The target was a glutathione S-transferase from the tree Tetracentron sinense, possibly just one domain of the full protein. The binding site spanned an exposed strand, several helices and their neighbouring loops.

Target sequence: MAEVKVPVLVHNGKPIAESLVILDYIEDTWKENPILPENPYDRAMARFWGKFAEEKCLTEVWTAFCTEGHGQEKAVESAIETLRILDKQVKGKKFFGGETIGFLDLVVGWIPHWLTALEEVGGMKILDAETLPSLHEWADNVIQILMIKERLPPMEKVINYFQVAENTCFL

The starting design, a 64-residue minibinder: MKRTIYYLELPDKDDDEKVYLYLSYTDVDSFLNPKSFRVALALKRKAEALGYKFRKKEEEVEED

Predicted structure:
């Protein structure tokens, strides 16, 4: 338990790590208020897009955050291109999950709030209504959900957190 | 040293069936880690659907 990376869910005395694994475990264990669709193909696609968001979108945004000077503009363009794929996926929808938040909304939940802090600290602009209109509207919808709004960390603290974390960019 | 954990209060269940969510010290107070945030939201949604309470408490941490 000590030194294990968080978050960790312990159920029946057994620890489960990795946030995406934990989400699957929660969904498999309790069937009420599902975050994944019932249709097997739709479930597979939700998981595919979740994997894409975690492995590509977040990675590219972090790369842009850690890149200074000349190379940052190109890294920002690359990050925006990965987010255009998500923008298309949410076009015409309130949430990725439809009328209520679902699995993918939770996976990309860093976009509406944490990305703003990364942009501020990194001196970059990624989430913009002209280039990512559907994703931008989606982000506004997400932060207005009461359960989320009540629990979002203050932007000031998130900015400070990333100011400190920027030091880890040098590996 | 103390840390806060979240847990799902399951009435009429044995202790072995308890559900705990462990977060880092900095995440517990502020959810600065978005991966912790996503998991807490998912668990809270299940708690609400089941009529269970999503609670937090402080826990003593072993020595350094």
């Amino acid at each position: 338990m000590a030194e294990v990376k968080v978050p960790v869910l312990v159920h029946n005395g057994k620890p489960i790590a990795e946030s995406l694994v934990i989400l699957d475990y929660i969904e498999d264990t309790w069937k009420e208020n599902p975050i994944l669709p019932e249709n097997p193909y739709d479930r597979a696609m939700a998981r595919f897009w979740g994997k894409f968001a975690e492995e590509k979108c977040l990675t590219e945004v972090w790369t842009a955050f850690c890149t200074e000077g000349h190379g940052q503009e190109k890294a920002v363009e690359s990050a925006i291109e990965t987010l255009r794929i998500l923008d298309k996926q949410v076009k015409g929808k309130k949430f990725f999950g439809g009328e209520t938040i679902g699995f993918l909304d939770l996976v990309v939940g860093w976009i509406p709030h944490w990305l703003t802090a990364l942009e501020e600290v990194g001196g970059m602009k990624i989430l913009d209504a002209e280039t990512l209109p559907s994703l931008h509207e989606w982000a506004d919808n997400v932060i207005q959900i009461l359960m989320i709004k009540e629990r979002l960390p203050p932007m000031e603290k998130v900015i400070n957190y990333f100011q400190v974390a920027e030091n880890t960019c040098f590996l | 040293m103390k840390r806060t954990i979240y847990y799902l209060e399951l009435p009429d269940k044995d202790d072995d069936e308890k559900v705990y969510l462990y977060l880092s010290y900095t995440d517990v107070d502020s959810f600065l880690n978005p991966k912790s945030f996503r998991v807490a939201l998912a668990l809270k949604r299940k708690a609400e659907a089941l009529g269970y309470k999503f609670r937090k408490k402080e826990e003593e941490v072993e020595e350094d």

Every structure and binding effect here was computed, not measured. Each new design was made from the best one so far, called the working design, and compared with it.

## Design 1: positions 3, 32, 43 and 46

The variant with arginine 3 to methionine, leucine 32 to isoleucine, leucine 43 to lysine and lysine 46 to arginine fell far short of the working design in predicted binding.

On the binder's helix, Leu43 had rested against target Ile26 and Trp30, and lysine kept only Trp30. Binder Arg46 preserved the salt bridge to target Glu27 but no longer packed against Trp30. Poorer coverage of this hydrophobic patch may explain the drop, though no change was tested alone.

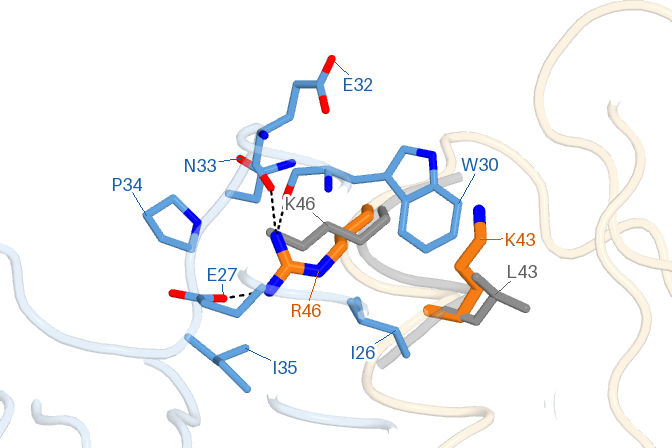
Lysine 46 to arginine and leucine 43 to lysine near target Ile26, Glu27 and Trp30, with old side chains gray, new ones orange and target residues blue. The close-ups each come from a single predicted structure, whose polar contacts are dashed; some don't hold up in repeat predictions, and the text doesn't count them.

## Design 2: positions 41 and 45

Once leucine 41 to methionine and arginine 45 to alanine were introduced, the design became a weaker binder in the model.

Binder Met41 traded target Leu106 for Arg151. One helical turn along, Arg45 had hydrogen-bonded to target Asn33 and Pro34 and leaned on Ile35. Alanine managed only a backbone hydrogen bond to Asn33, probably being too short to engage that loop fully.

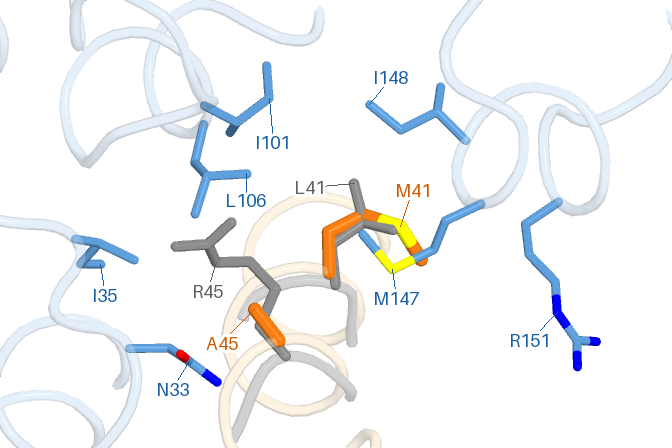
Arginine 45 to alanine and leucine 41 to methionine near target Asn33, Ile35, Leu106 and Arg151.

## Design 3: positions 17 and 38

The variant with glutamate 17 to lysine and arginine 38 to lysine was one to drop: it was predicted to bind worse.

Binder Lys38 kept the salt bridge to target Glu54 but lost arginine's hydrogen bonds to Ser19 and the Val107 backbone. Binder Lys35 also lost its bridge to Glu54, while Lys17, in a loop, settled against target Asn12. Charge alone may be insufficient at position 38, where arginine's branched tip can reach several partners.

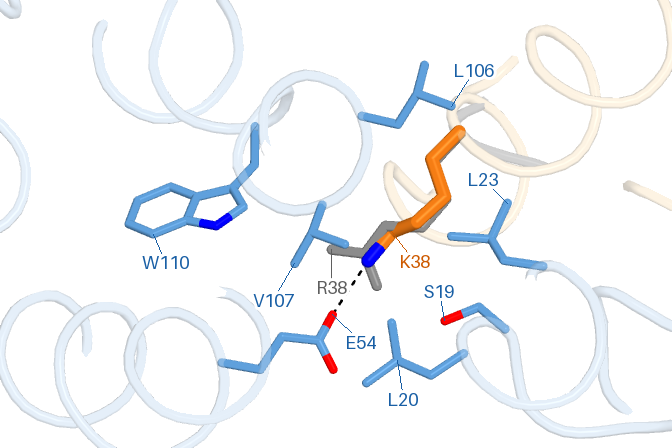
Arginine 38 to lysine near target Ser19, Glu54 and Val107.

## Design 4: positions 42 and 45

A quick pass on alanine 42 to lysine with arginine 45 to methionine: the pair seemed to hurt predicted binding.

Binder Ala42 had only grazed the target, whereas lysine reached Glu27 for a salt bridge and lay among Leu23, Ile26, Ile35 and Leu106. Binder Met45 gave up arginine's hydrogen bonds and moved to target Ile101 and Met147. Those lost bonds, or crowding a lysine into hydrophobic surroundings, may have outweighed the new contacts.

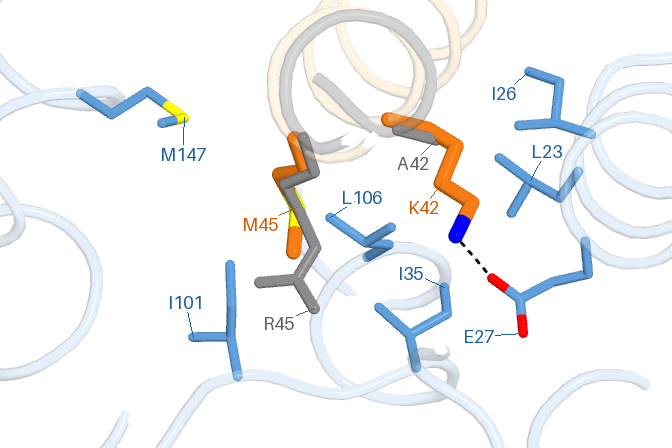
Arginine 45 to methionine and alanine 42 to lysine near target Leu23, Glu27, Ile101 and Met147.

## Design 5: positions 22, 41, 43 and 49

Let's talk about tyrosine 22 to phenylalanine, leucine 41 to lysine, leucine 43 to alanine and alanine 49 to glutamine. Together they left predicted binding about the same.

Binder Phe22 kept the strand pairing with target Val8, but the helix shed hydrophobic contacts, including those from position 41 to target Met147 and Ile148. New hydrogen bonds from binder Asp12 to target His11, and from the backbone of binder Phe31 to target Trp114, may have compensated. The changes were not kept.

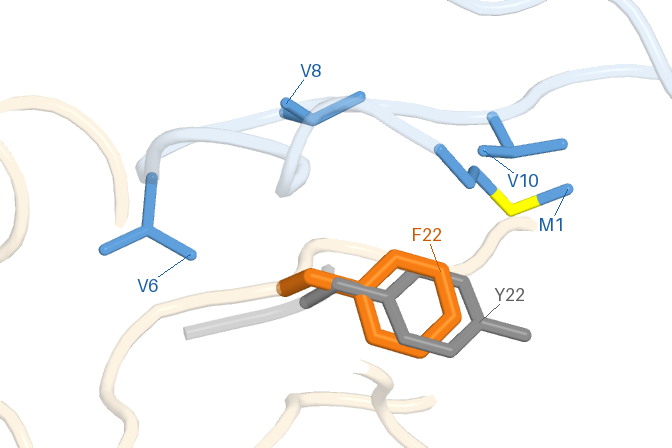
Tyrosine 22 to phenylalanine near target Val8 and Val10.

## Design 6: positions 21 and 31

If leucine 21 to tyrosine and phenylalanine 31 to valine were introduced, the model said, binding would weaken.

On the binder's strand, Leu21 had nestled against target Leu9, which tyrosine hardly reached. Binder Tyr22 also lost its packing against target Val10. Position 31 made little contact either way, so a poorer fit between the strands seems the likelier cause.

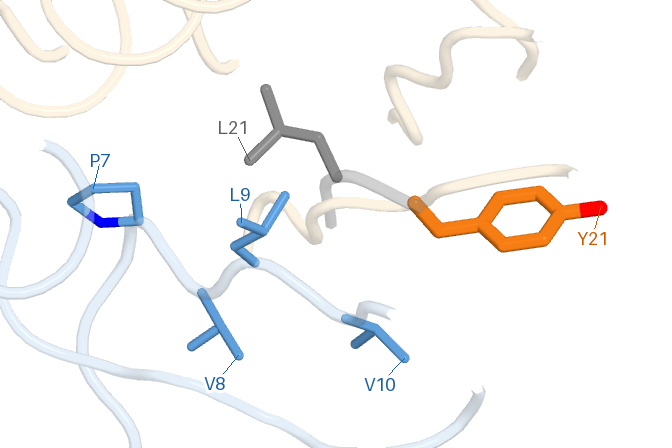
Leucine 21 to tyrosine near target Val8, Leu9 and Val10.

## Design 7: positions 32, 33, 34 and 46

With leucine 32 to isoleucine, asparagine 33 to isoleucine, proline 34 to leucine and lysine 46 to glutamate, predicted binding greatly underperformed the working design.

The binder's positions 32 to 34 kept most of their contacts. Its Glu46, however, lost the salt bridge to target Glu27 and the hydrogen bonds to the backbone of target Trp30 and Glu32. Placing a negative charge beside this acidic patch is a plausible culprit.

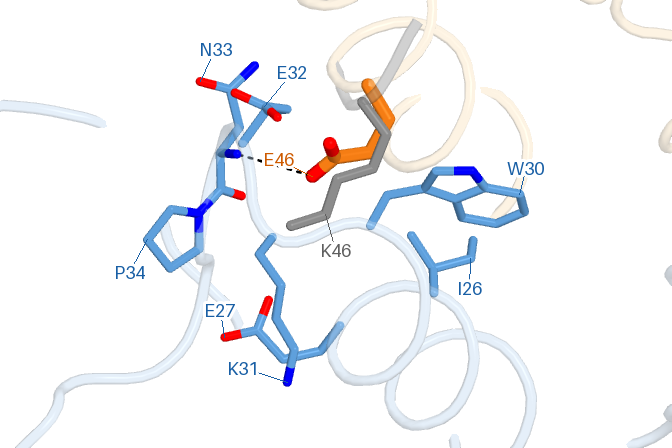
Lysine 46 to glutamate near target Glu27, Trp30 and Glu32.

## Design 8: positions 15 and 36

Once aspartate 15 to asparagine and serine 36 to asparagine were introduced, the design became a tighter predicted binder. It took over as the working design.

Neither residue did much directly: binder Asn15 had no lasting contact, and Asn36 only brushed target Val6 and Pro7. Near position 15, though, binder Glu17 gained a hydrogen bond to target His11, and the backbone of binder Lys18 bonded to target Asn12. The loop may have settled more favorably, even as binder Val19 lost some packing.

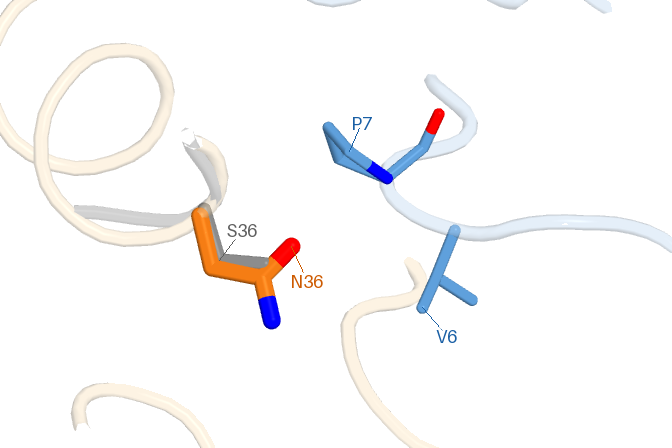
Serine 36 to asparagine near target Val6 and Pro7.

## Design 9: positions 34, 38, 39 and 43

The variant with proline 34 to methionine, arginine 38 to phenylalanine, valine 39 to lysine and leucine 43 to tryptophan was a discard, with far worse predicted binding.

The model could not place this binder reliably, so its new contacts are unknown. All the changes lay on the helix's binding face. Removing Arg38's polar network, and putting a charge where Val39 had met target Pro7 and Ile22, could each have contributed.

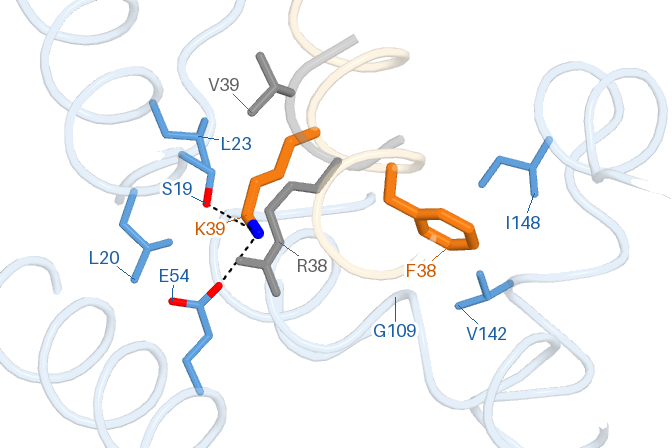
Arginine 38 to phenylalanine and valine 39 to lysine, with target Ser19, Leu23 and Glu54.

## Design 10: positions 17 and 41

A quick look at glutamate 17 to isoleucine with leucine 41 to isoleucine: modelled binding appeared to suffer.

Binder Ile41 touched the same target residues as leucine. Ile17, however, could not make glutamate's hydrogen bond to target His11, and binder Lys18 lost its backbone bonds to target Asn12. That points toward the loop, without excluding a subtler misfit at position 41.

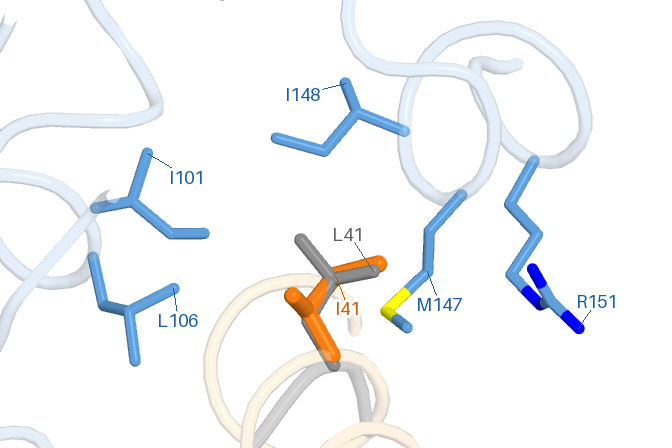
Leucine 41 to isoleucine near target Leu106, Met147 and Ile148.

## Design 11: positions 17 and 49

Consider glutamate 17 to proline with alanine 49 to lysine. The pair hurt predicted binding badly.

Binder Pro17 lost the hydrogen bond to target His11, and neighbouring Lys18 lost a backbone bond to target Asn12. On the helix, Ala49 had sat against target Glu32, but lysine found no stable partner despite its opposite charge. Either site could have been responsible.

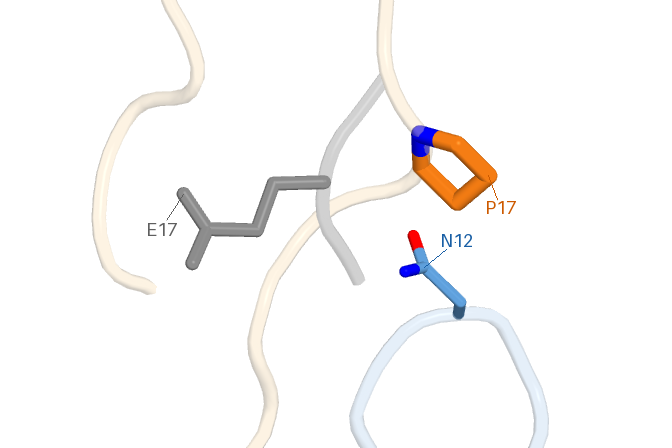
Glutamate 17 to proline near target Asn12, with the old binder laid onto the new pose.

## Design 12: positions 21, 31, 37 and 38

If leucine 21 to isoleucine, phenylalanine 31 to glutamine, phenylalanine 37 to histidine and arginine 38 to leucine went in, binding was expected to weaken sharply.

Binder Leu38 retained hydrophobic contacts but lost the salt bridge to target Glu54 and the hydrogen bonds to Ser19 and Val107. Binder His37 no longer reached target Ile148, and binder Ile21 slipped off target Leu9. The damage may have been shared between helix and strand.

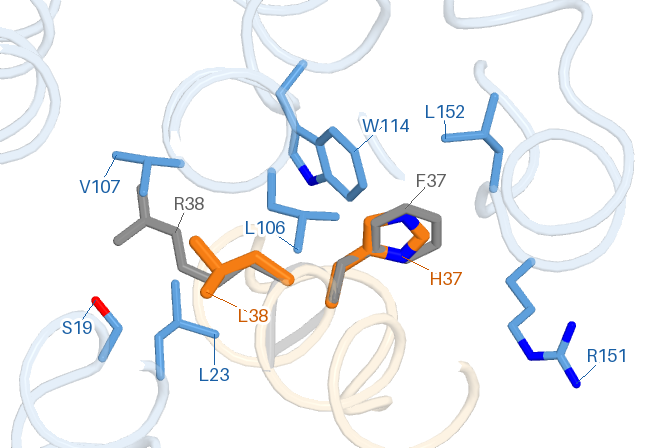
Arginine 38 to leucine and phenylalanine 37 to histidine near target Ser19, Val107, Trp114 and Leu152.

## Design 13: positions 22 and 29

The variant with tyrosine 22 to phenylalanine and aspartate 29 to asparagine underperformed the working design in computed binding.

Binder Phe22 held its backbone bond to target Val8 but lost contact with Val10, while binder Asn29 stayed at the fringe. Phenylalanine had kept the Val10 contact in design 5, so the contacts offer no clean explanation.

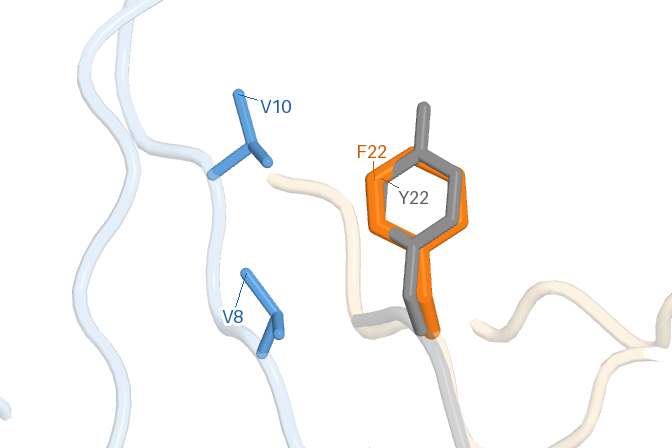
Tyrosine 22 to phenylalanine beside target Val8 and Val10.

## Design 14: positions 28, 32, 48 and 64

Once valine 28 to threonine, leucine 32 to glutamate, glutamate 48 to aspartate and aspartate 64 to methionine were introduced, predicted binding tightened. All four were carried into the working design.

Binder Glu32, in the loop before the helix, kept leucine's backbone bond to target Trp114 and its packing against Pro153, Lys157, Val158 and Tyr161. Its negative charge may have suited Lys157, though no salt bridge appeared. The other changed residues made little or no contact. Elsewhere, binder Asn33 met target Tyr161, and binder Arg38 bonded to the backbone of target Leu106.

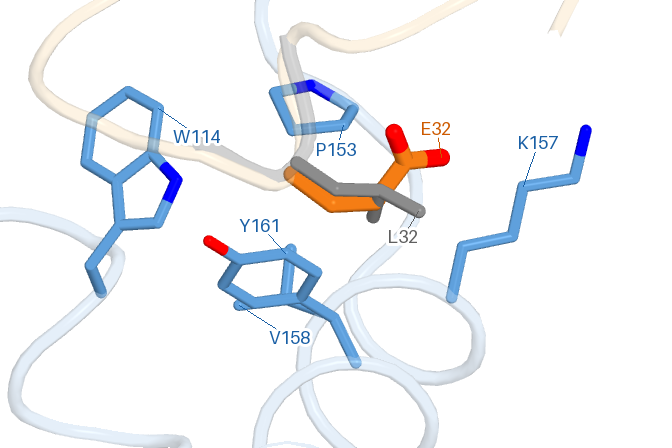
Leucine 32 to glutamate near target Trp114, Lys157 and Tyr161.

## Design 15: positions 32 and 48

The variant with glutamate 32 to leucine and aspartate 48 to lysine was one to set aside: predicted binding was far worse.

Binder Leu32 kept the same partners, but its neighbours loosened, with Phe31 losing a backbone bond to target Trp114 and Asn33 leaving target Tyr161. Binder Lys48 made no persistent contact. This fits a preference for glutamate at 32, although the charge reversal at 48 may also have mattered.

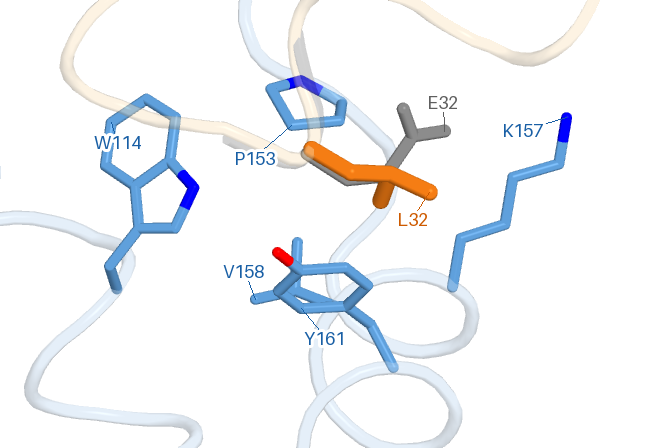
Glutamate 32 to leucine near target Trp114, Lys157 and Tyr161.

## Design 16: positions 33 and 50

A quick pass on asparagine 33 to aspartate with leucine 50 to isoleucine: the pair seemed neutral for predicted binding.

Binder Asp33 still touched target Tyr161, and binder Ile50 still covered target Trp30 and Glu32. Both swaps roughly preserved size, which probably helped them fit. The working design stayed as it was.

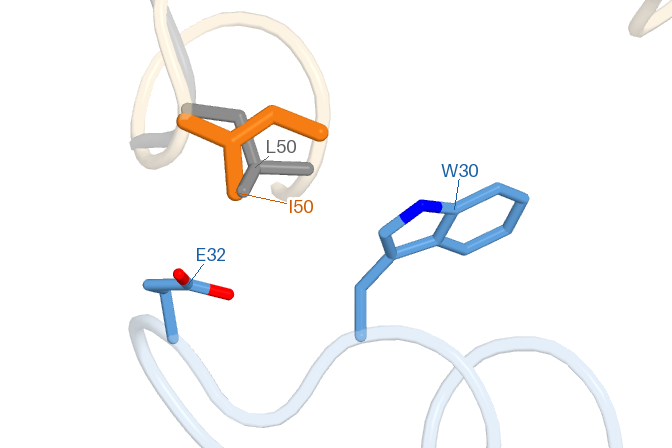
Leucine 50 to isoleucine near target Trp30 and Glu32.

## Design 17: positions 8, 32, 44 and 45

Let's talk about leucine 8 to isoleucine, glutamate 32 to leucine, lysine 44 to glutamate and arginine 45 to isoleucine. Together they greatly weakened predicted binding.

Binder Glu44 replaced a like-charge encounter with target Arg151 with a salt bridge, but binder Ile45 lost the hydrogen bond to target Asn33. With Leu32 back, its loop neighbours again let go of target Trp114 and Tyr161. These losses may have outweighed the new bridge. Position 8 had no stable contact throughout.

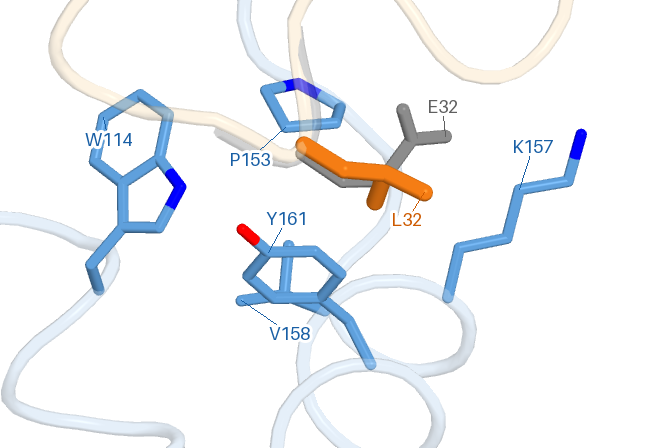
Glutamate 32 to leucine among target Trp114, Pro153, Lys157, Val158 and Tyr161.

## What this target wants

The best design was design 14, which also carried the changes from design 8. It was predicted to bind far better than the start, with a confidently modelled interface.

Final sequence: MKRTIYYLELPDKDNDEKVYLYLSYTDTDSFENPKNFRVALALKRKADALGYKFRKKEEEVEEM

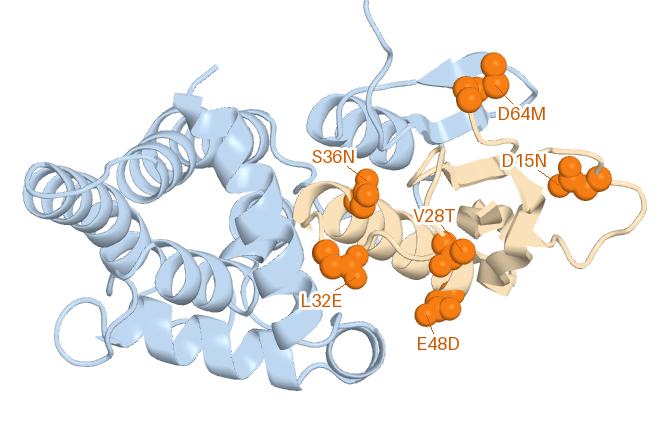
The final complex, with the target pale blue, the binder pale orange and side chains that differ from the start as orange spheres.

The predictions favored keeping the core and adjusting its edges. Asn15 and Asn36 arrived together, as did Thr28, Glu32, Asp48 and Met64, so none earned individual credit.

Along the target's strand, they favored backbone pairing through binder Tyr20 and Tyr22, leucine at 21 against target Leu9, and a hydrogen-bonding glutamate at 17 facing target His11.

On the binder's helix, they favored hydrophobic side chains at 34, 37 and 39, a small one at 42, and long, positive hydrogen-bond donors elsewhere: Arg38 for target Ser19 and Glu54, Arg45 for target Asn33, and Lys46 for target Glu27. The binder's leucines at 41 and 43 added packing but were replaceable in one combination, and positions 33 and 50 tolerated close substitutes.

They argued against replacing binder Glu17, Leu21, Arg38, Arg45 or Lys46, or returning Glu32 to leucine. Every design that did so had weaker predicted binding, even when it gained a salt bridge, though each also carried other changes.